Study questions: swaps in a minibinder against an SRPBCC family protein

The target is an SRPBCC family protein from the Bacteroidota/Chlorobiota group.

Target sequence: MNPNRRLNKVTVKKKINSNLDDLWNLISKPGHLNLVHPFCKSNYVINWPGSNSIDVLVYLNNLTFYRKFRKWDYKKGYELLIGKKNGEQSYVKWKISSENKSIFLSIEVYPYFFKGVPKILSWIPFNIFIRPKLTRYLDSVISGINWYLDNNEKVPPNFFGKHQWFS

Starting design, a minibinder of 69 residues: SEEEREALVERVMARSPGATPRTQRYARKAMEIMPKLAAMGSGFTPEQLEAFMRRYVEFVKAYDRAERQ

Here is the predicted structure of the unmutated complex.
């Protein structure tokens, strides 16, 4: 039984225009969020790489999250907990897939909001208050990855627009 | 403010008699979260948020009735 099937989640999957090696080399690089993440003010590692990695993401509005890695699948993706240092933690999966000779990156977030509330009771408020904001956020992050891979240039702050939670 | 958010939750929860204790716990948990998310940026006026929460309570009551059958 998949324990995550009972949790609300948001997933964004987009085609990556580069090859697998370029994508993996980028997202496995310490500090890569500085290069690709449109809402990142600062990203630095505490421990890197691998399934015990820890890094810090400081958003443009100074909100500070720790990413604590739990699974690291070479050239397939990774999974991590994200949240304030001593706060509630959301679970995140980055998955690389290949379809018809194209590669895709999906980022899947299981927010800590409504944890412990049955999905049928949380589904409506989740879709009203969380899904639109997280979908736009995740879309912007993957768009930043593609921008960097296409242009080899750091993504400027708010490049794809501001975000109410992170700008 | 936290005080205003708590008052809103109490006001809306006062209209939800008859739900089982288990369902009331789940509903309260969700209702405590909604104002916090709205404060982070939802486009809801306070009046719209309260109206939404009251409709949600009616949904919770329907859920509770179905569970008891």
């Amino acid at each position: 039984m998949n324990p995550n099937r009972r949790l609300n989640k948001v997933t964004v999957k987009k085609k990556i225009n580069s090859n697998l090696d370029d994508l993996w080399n980028l997202i496995s690089k310490p500090g890569h969020l500085n290069l690709v993440h449109p809402f990142c003010k600062s990203n630095y590692v505490i421990n890197w790489p691998g399934s015990n990695s820890i890094d810090v993401l400081v958003y443009l509005n100074n909100l500070t999250f720790y990413r604590k890695f739990r699974k690291w699948d070479y050239k397939k993706g990774y999974e991590l907990l994200i949240g304030k240092k001593n706060g509630e933690q959301s679970y995140v999966k980055w998955k690389i897939s290949s379809e018809n000779k194209s590669i895709f990156l999906s980022i899947e977030v299981y927010p800590y909001f409504f944890k412990g509330v049955p999905k049928i009771l949380s589904w409506i408020p989740f879709n009203i208050f969380i899904r639109p904001k997280l979908t736009r956020y995740l879309d912007s992050v993957i768009s930043g990855i593609n921008w960097y891979l296409d242009n080899n240039e750091k993504v400027p702050p708010n490049f794809f627009g501001k975000h109410q939670w992170f700008s | 403010s936290e005080e205003e958010r708590e008052a809103l939750v109490e006001r809306v929860m006062a209209r939800s008699p008859g739900a089982t204790p288990r369902t009331q716990r789940y509903a309260r948990k969700a209702m405590e979260i909604m104002p916090k998310l709205a404060a982070m940026g939802s486009g809801f006026t306070p009046e719209q948020l309260e109206a939404f929460m009251r409709r949600y309570v009616e949904f919770v009551k329907a859920y509770d009735r179905a569970e008891r059958q």

Every structure here is modelled, and every effect is inferred by comparing how favourably a structure predictor rates the interfaces; nothing is measured in a laboratory.

1. Q: The reference is the starting design. Is it a worse binder after G41H, in the loop after helix 2, and F52I, in helix 3?

A: Yes, it is predicted to bind worse, so the reference stays as it is. G41 makes a backbone hydrogen bond to the target's K133; H41 packs against K133 instead and makes its backbone bond to the target's Q164. F52 packs on the target's I124, I128 and F129, while I52 keeps only I128 and F129. The smaller, non-aromatic side chain probably fills this greasy patch less well, though the two swaps can't be separated.

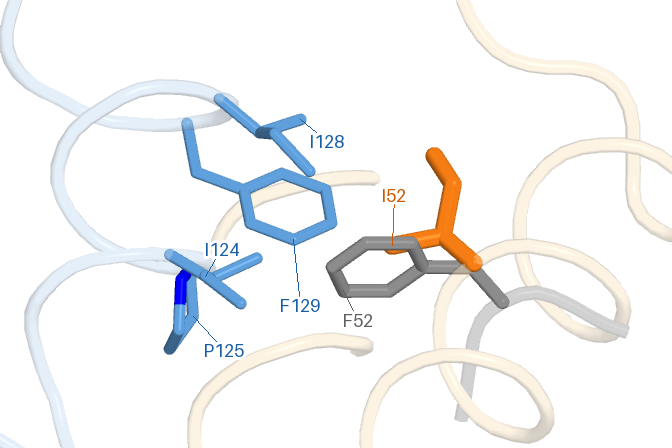
Close-up of F52I, with the old side chain in gray, the new one in orange and the target's I124, P125, I128 and F129 in blue. These views use one predicted model apiece and draw its polar contacts as dashes; the description keeps to bonds found in a majority of the models.

2. Q: What is the likely effect of L37Y and A38Y, neighbours in helix 2?

A: Likely a large loss in binding, by the prediction, and neither swap is kept. In the reference, L37 sits among the target's F113, F114, F129 and I130, and A38 only just reaches F129. With both tyrosines the model settles on no reliable placement, so no new contacts can be read. Two bulky side chains, each with a polar hydroxyl, may simply be too much for a tight, oily site.

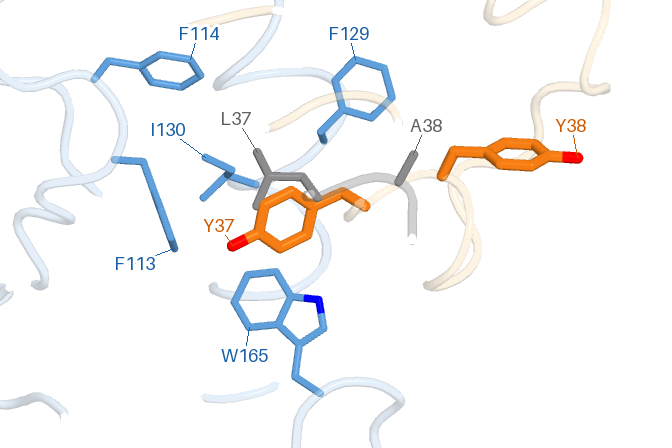
Close-up of L37Y and A38Y, with the target's F113, F114, F129, I130 and W165.

3. Q: Does the variant with K29Y, in helix 2, and F59P, in helix 3, still hold onto the target as well as before?

A: No, it is predicted to hold on far less well, and the reference is unchanged. The side chain of K29 hydrogen-bonds to the backbone of the target's K115 and lies against V117; F59 packs on the target's L121 and I124. The variant has no trustworthy pose. Proline is a likely culprit, since it disrupts the middle of a helix, but K29Y changes at the same time and may share the blame.

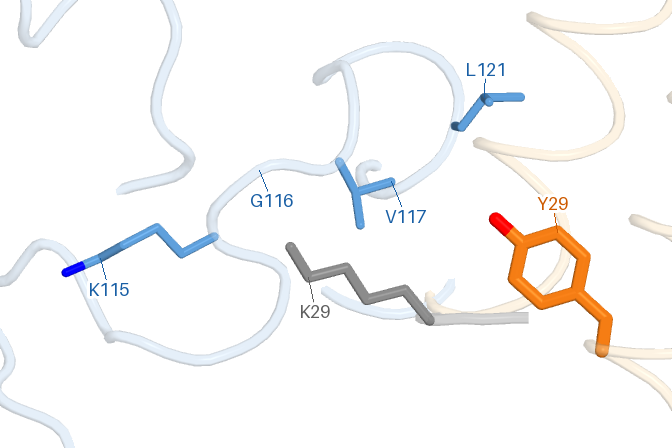
Close-up of K29Y, the variant laid onto the earlier design's pose, with the target's K115, G116, V117 and L121.

4. Q: Comment on whether L37M and A38S, both in helix 2, favour or disfavour binding to the target.

A: They disfavour it, in a plain predicted loss, and the reference keeps L37 and A38. M37 still packs on the target's F113, F129 and I130, but it gives up F114 and touches W165 instead. S38 grazes F129 much as A38 does. One inference is that serine's polar hydroxyl is unwelcome beside F129; the contacts alone don't settle which swap costs more.

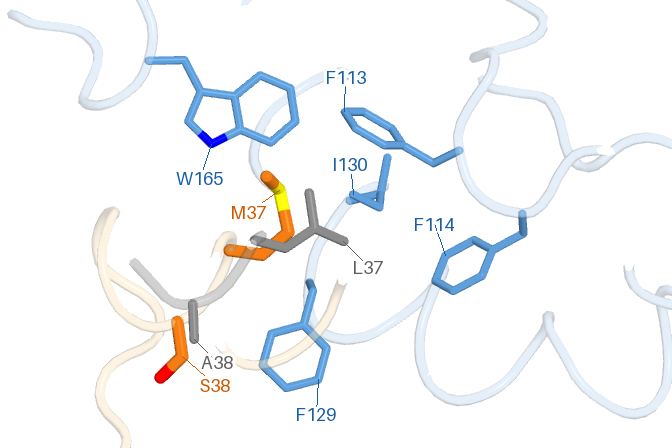
Close-up of L37M and A38S, with the target's F113, F114, F129, I130 and W165.

5. Q: Is the reference a worse binder after L49T and F59M, both in helix 3?

A: Yes, much worse by prediction, so both swaps are dropped. L49 packs on the target's F129, and T49 has no steady contact at all, perhaps because it is shorter and more polar. M59 still reaches L121 and I124, as F59 does, and the binder's F52 even gains P125. The visible loss is at position 49, but the trial doesn't isolate it.

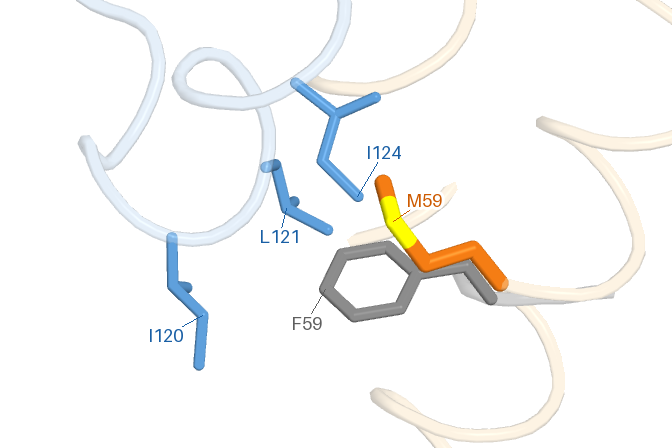
Close-up of F59M, with the target's I120, L121 and I124.

6. Q: What is the likely effect of Y26G, near the start of helix 2, and Y56R, in helix 3?

A: Likely a large loss in binding, as modelled, and the reference stands. Y26 packs on the target's V117, P118 and L121. Y56 packs on L121 and P125, and its side chain hydrogen-bonds to the backbone of L121. The variant gives no dependable pose. Glycine has no side chain to cover anything, and arginine brings a charge to an oily patch, so either swap could plausibly do harm.

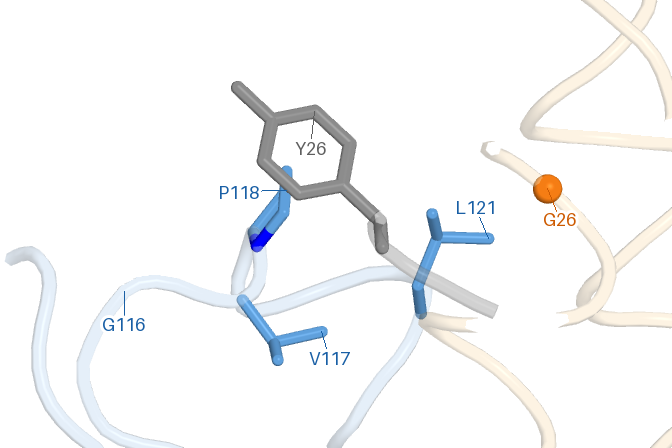
Close-up of Y26G, the variant laid onto the earlier design's pose, with the target's G116, V117, P118 and L121.

7. Q: Does the variant with V12M, in helix 1, and I33A, in helix 2, still hold onto the target as well as before?

A: Yes, and it is predicted to hold on better. Both swaps are carried forward, and the reference now has M12 and A33. Position 12 has no steady contact with the target before or after. I33 packs on the target's F113 and F114, while A33 keeps only F114. Fewer contacts don't explain a gain, so the reason stays open, as does each swap's share.

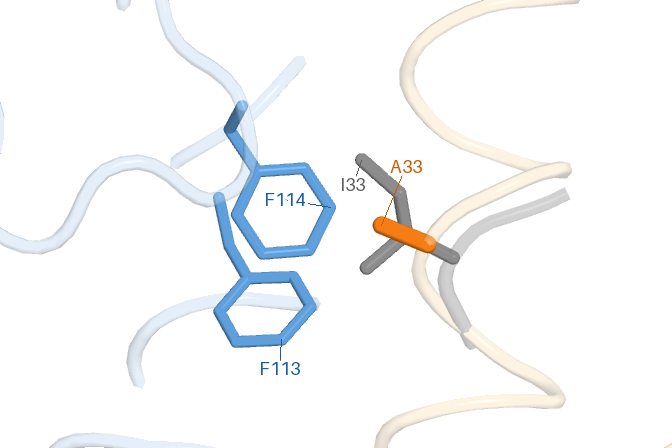
Close-up of I33A, with the target's F113 and F114.

8. Q: Comment on whether S16L, in the loop after helix 1, and Y56W, in helix 3, favour or disfavour binding.

A: They favour it, in a plain predicted gain, and both join the reference. Position 16 stays clear of the target. W56 keeps Y56's side-chain hydrogen bond to the backbone of the target's L121 and still packs on L121, though it loses P125. Nearby, the binder's F52 picks up P125 and M34 picks up F114. Tryptophan, large and aromatic yet able to hydrogen-bond, seems to suit this spot, but S16L may also contribute.

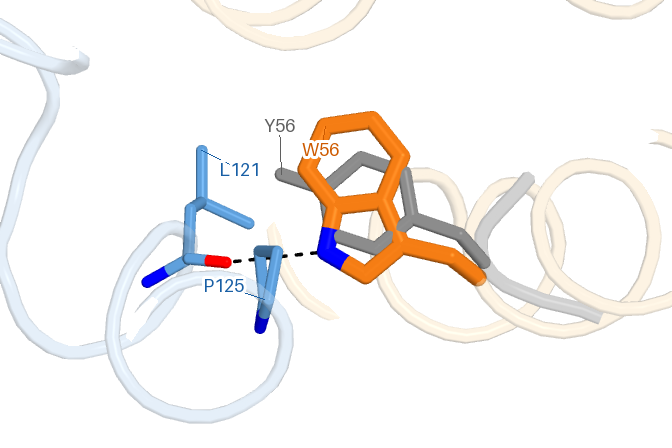
Close-up of Y56W, with the target's L121 and P125.

9. Q: Is the reference a worse binder after A30I, in helix 2, and F52E, in helix 3?

A: Yes, far worse by prediction, and neither is kept. I30 gains company: besides the target's F114, it now meets V117, L121, S122 and P125. E52, however, only grazes I128, where F52 packs on I124, P125, I128 and F129. M34 also loses F114, and W56 no longer packs on L121. A negative charge among greasy side chains is a likely cost, which the extra contacts at position 30 don't make up.

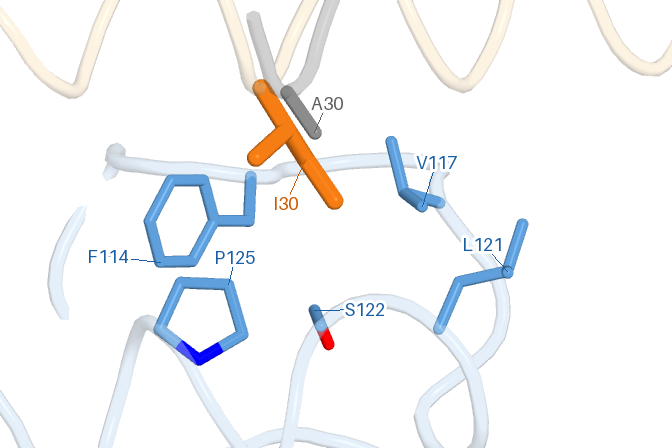
Close-up of A30I, with the target's F114, V117, L121, S122 and P125.

10. Q: What is the likely effect of F44M, in the loop before helix 3, and F59H, in helix 3?

A: Likely no real change, as predicted, so the reference stays as it is. M44 keeps the target's F129 but loses I128. H59 still packs on L121, and trades F59's packing on I120 for a side-chain hydrogen bond to that residue's backbone. The binder's V60 also gains L121. Perhaps the new polar contact offsets the lost packing.

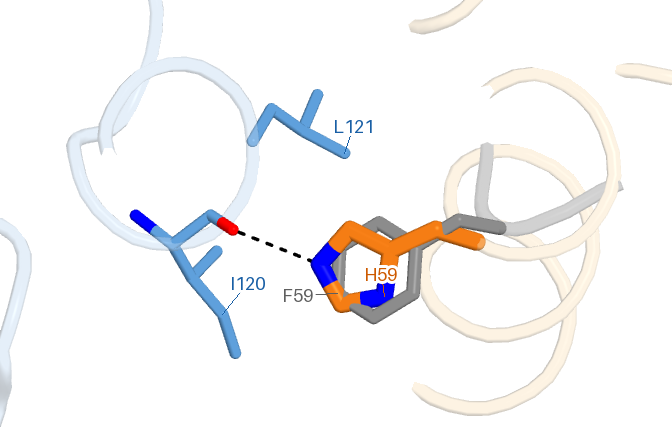
Close-up of F59H, with the target's I120 and L121.

11. Q: Does the variant with A30V and M40I, both in helix 2, still hold onto the target as well as before?

A: No, it is predicted to hold on less well, and both swaps are set aside. V30 adds the target's V117 and P125 to F114, and I40 still packs on W165 as M40 does. Yet the binder's M34 and L37 both lose F114. The bulkier residue at position 30 may crowd its neighbours, though M40I could matter too.

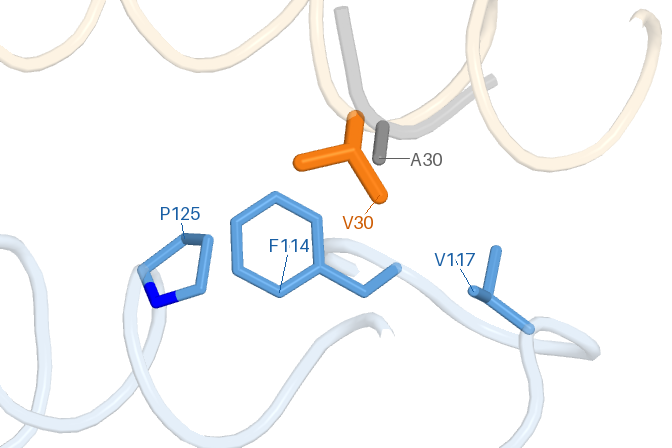
Close-up of A30V, with the target's F114, V117 and P125.

12. Q: Comment on whether G41L and F44G, both in the loop between helices 2 and 3, favour or disfavour binding.

A: They disfavour it strongly, by the prediction, and the reference keeps G41 and F44. L41 packs on the target's F129 and K133 but loses G41's backbone hydrogen bond to K133. G44 touches nothing steadily, where F44 packs on I128 and F129. The binder's S42 gains hydrogen bonds to Q164 but leaves F129. Losing the aromatic ring at position 44 probably hurts, but G41L is not cleared.

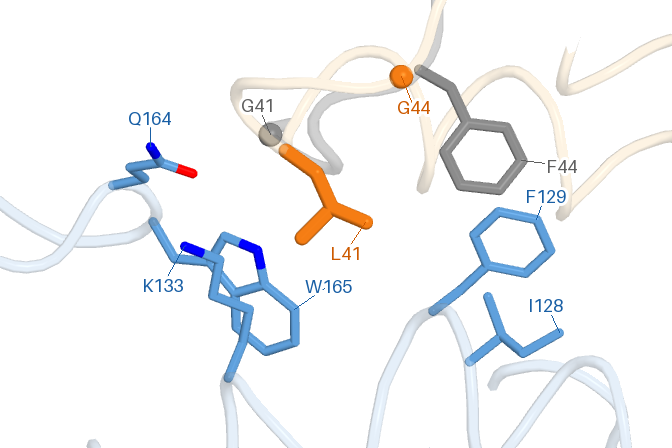
Close-up of G41L and F44G, with the target's I128, F129, K133, Q164 and W165.

13. Q: Is the reference a worse binder after K29S and L37W, both in helix 2?

A: Yes, much worse as modelled, and it stays unchanged. S29 barely reaches the target's K115 and V117, and K29's side-chain hydrogen bond to the backbone of K115 is gone. W37 keeps F113, F129 and I130 but loses F114. Serine is probably too short to replace lysine's long arm; how much the tryptophan adds to the loss is unknown.

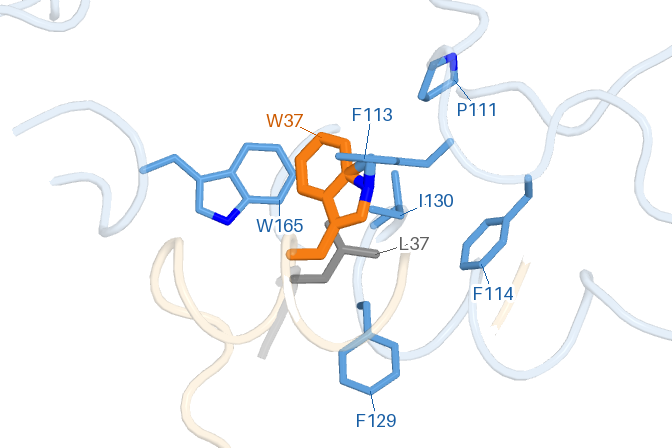
Close-up of L37W, with the target's P111, F113, F114, F129, I130 and W165.

14. Q: What is the likely effect of L37F, in helix 2, and F59I, in helix 3?

A: Likely a large loss in binding, on the prediction, and neither swap is kept. F37 holds the target's F113, F129 and I130 and adds W165, but drops F114. I59 only skims I120, L121 and I124, where F59 packs on I120 and L121. The binder's M34 and F52 also lose F114 and P125 respectively. Isoleucine is smaller than phenylalanine, which may leave position 59 underfilled.

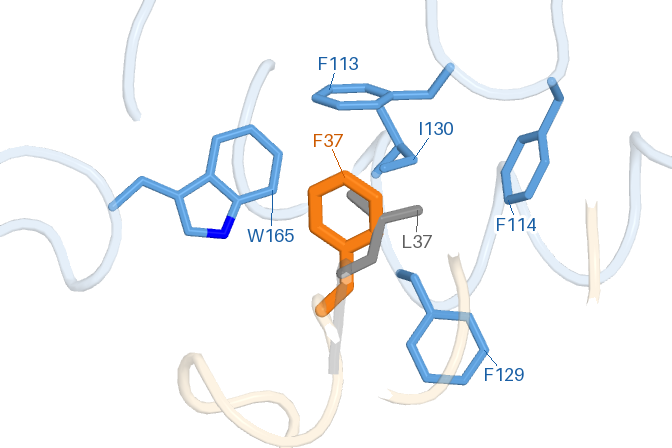
Close-up of L37F, with the target's F113, F114, F129, I130 and W165.

15. Q: Does the variant with A30G, in helix 2, and Y63R, late in helix 3, still hold onto the target as well as before?

A: No, it is predicted to hold on far less well, so the reference stays. A30 packs on the target's F114, and Y63 on I120 and L121. The variant has no pose firm enough to read contacts from. Glycine tends to loosen helices and arginine puts a charge near oily residues, so either could be responsible.

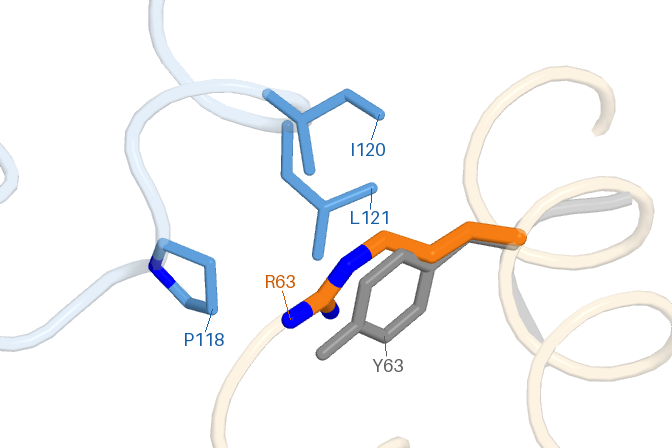
Close-up of Y63R, the variant laid onto the earlier design's pose, with the target's P118, I120 and L121.

16. Q: Comment on whether L49H and F52W, both in helix 3, favour or disfavour binding.

A: They disfavour it strongly, in the prediction, and are not adopted. Yet H49 still packs on the target's F129, and W52 still packs on I124, P125, I128 and F129. The binder's A30 gains V117 while Y26 loses it. These contacts don't account for so large a drop. Histidine's polarity and tryptophan's extra size are both possible costs.

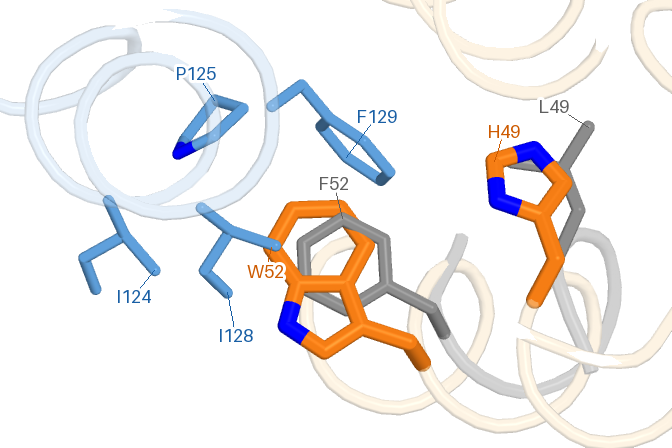
Close-up of L49H and F52W, with the target's I124, P125, I128 and F129.

17. Q: Is the reference a worse binder after S1G, at the binder's first residue, and P35A, in helix 2?

A: No, it is predicted to bind better, and both swaps join the reference. Neither position touches the target steadily before or after. The changes show up next door: the binder's K36 gains a hydrogen bond to the target's Y112 and packs on F113, and A33 also reaches F113. Alanine suits a helix better than proline, so P35A may help helix 2 settle, though S1G is not ruled out.

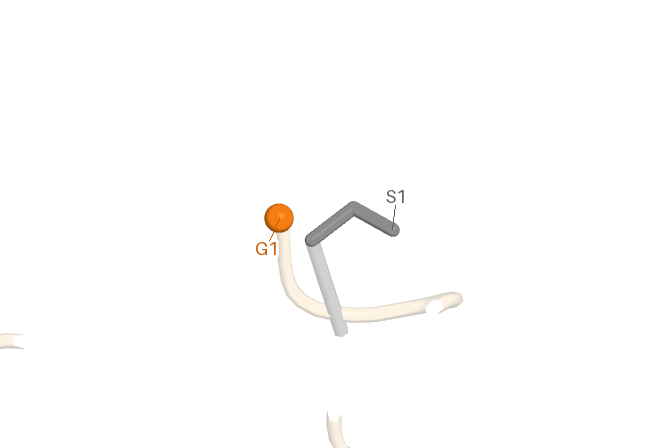
Close-up of S1G, with no target residue close enough to be drawn.

18. Q: What is the likely effect of S42M, in the loop after helix 2, and Y63L, late in helix 3?

A: Likely a large loss in binding, as computed, and the reference keeps S42 and Y63. M42 still packs on the target's F129. L63 keeps I120 but loses L121, perhaps because it lacks tyrosine's broad ring. Elsewhere, Y26 loses V117, F59 loses L121, and G41 loses its backbone hydrogen bond to K133. The two swaps can't be told apart.

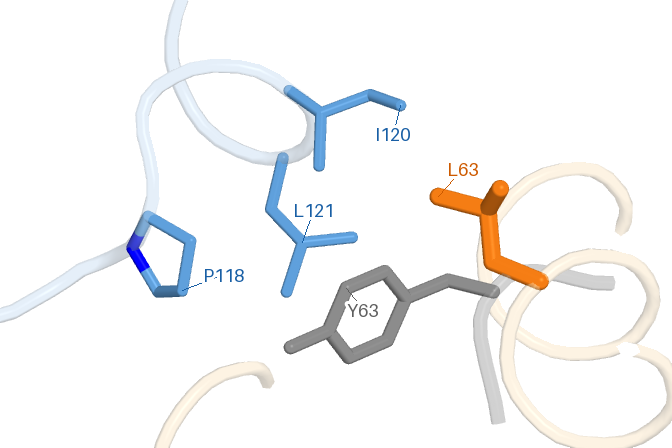
Close-up of Y63L, with the target's P118, I120 and L121.

The best design overall is the one from trial 17. It carries S1G, V12M, S16L, I33A, P35A and Y56W, and is predicted to bind far better than the starting design.

Final design: GEEEREALVERMMARLPGATPRTQRYARKAMEAMAKLAAMGSGFTPEQLEAFMRRWVEFVKAYDRAERQ

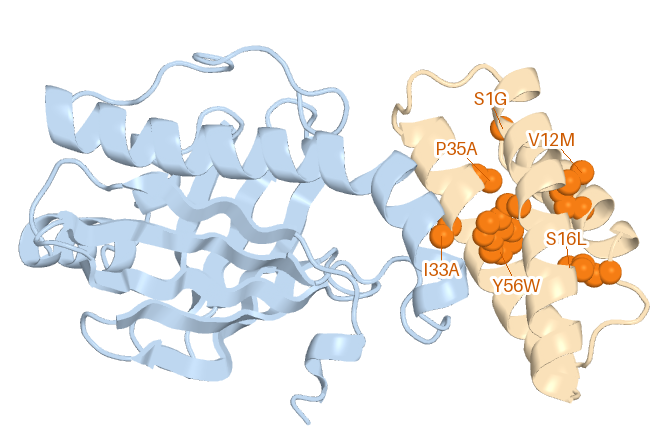
The whole final complex, with the target in pale blue, the binder in pale orange and the side chains that differ from the start as orange spheres.

What does this target want from a binder? The predictions favour a mostly greasy face on helices 2 and 3, set against the target's F113, F114, L121, I124, P125, I128 and F129. Since every trial pairs two swaps, each lesson about a single position is tentative.

In helix 2, L37 looks best left as leucine: tyrosine, methionine, tryptophan and phenylalanine all come in losing pairs. Position 30 seems to want alanine, as glycine, valine and isoleucine all appear in losses. K29 earns its place with a long side chain that reaches the backbone of K115, and alanine is accepted at 33.

In helix 3, keep phenylalanine at 52, leucine at 49 and tyrosine at 63. Position 56 suits a large aromatic that can hydrogen-bond, with tryptophan in the best design. Position 59 favours an aromatic ring, and histidine is tolerated there alongside F44M. In the loop, G41 and S42 are safest unchanged, and 44 needs a real side chain, not glycine.

Avoid charges in the greasy patch, proline in the middle of helix 3, and extra bulk added only to gain contacts: more contacts often accompany a worse prediction here. Residues away from the target deserve attention too, since the pairs at 12 and 33, 16 and 56, and 1 and 35 all include one and all come out ahead.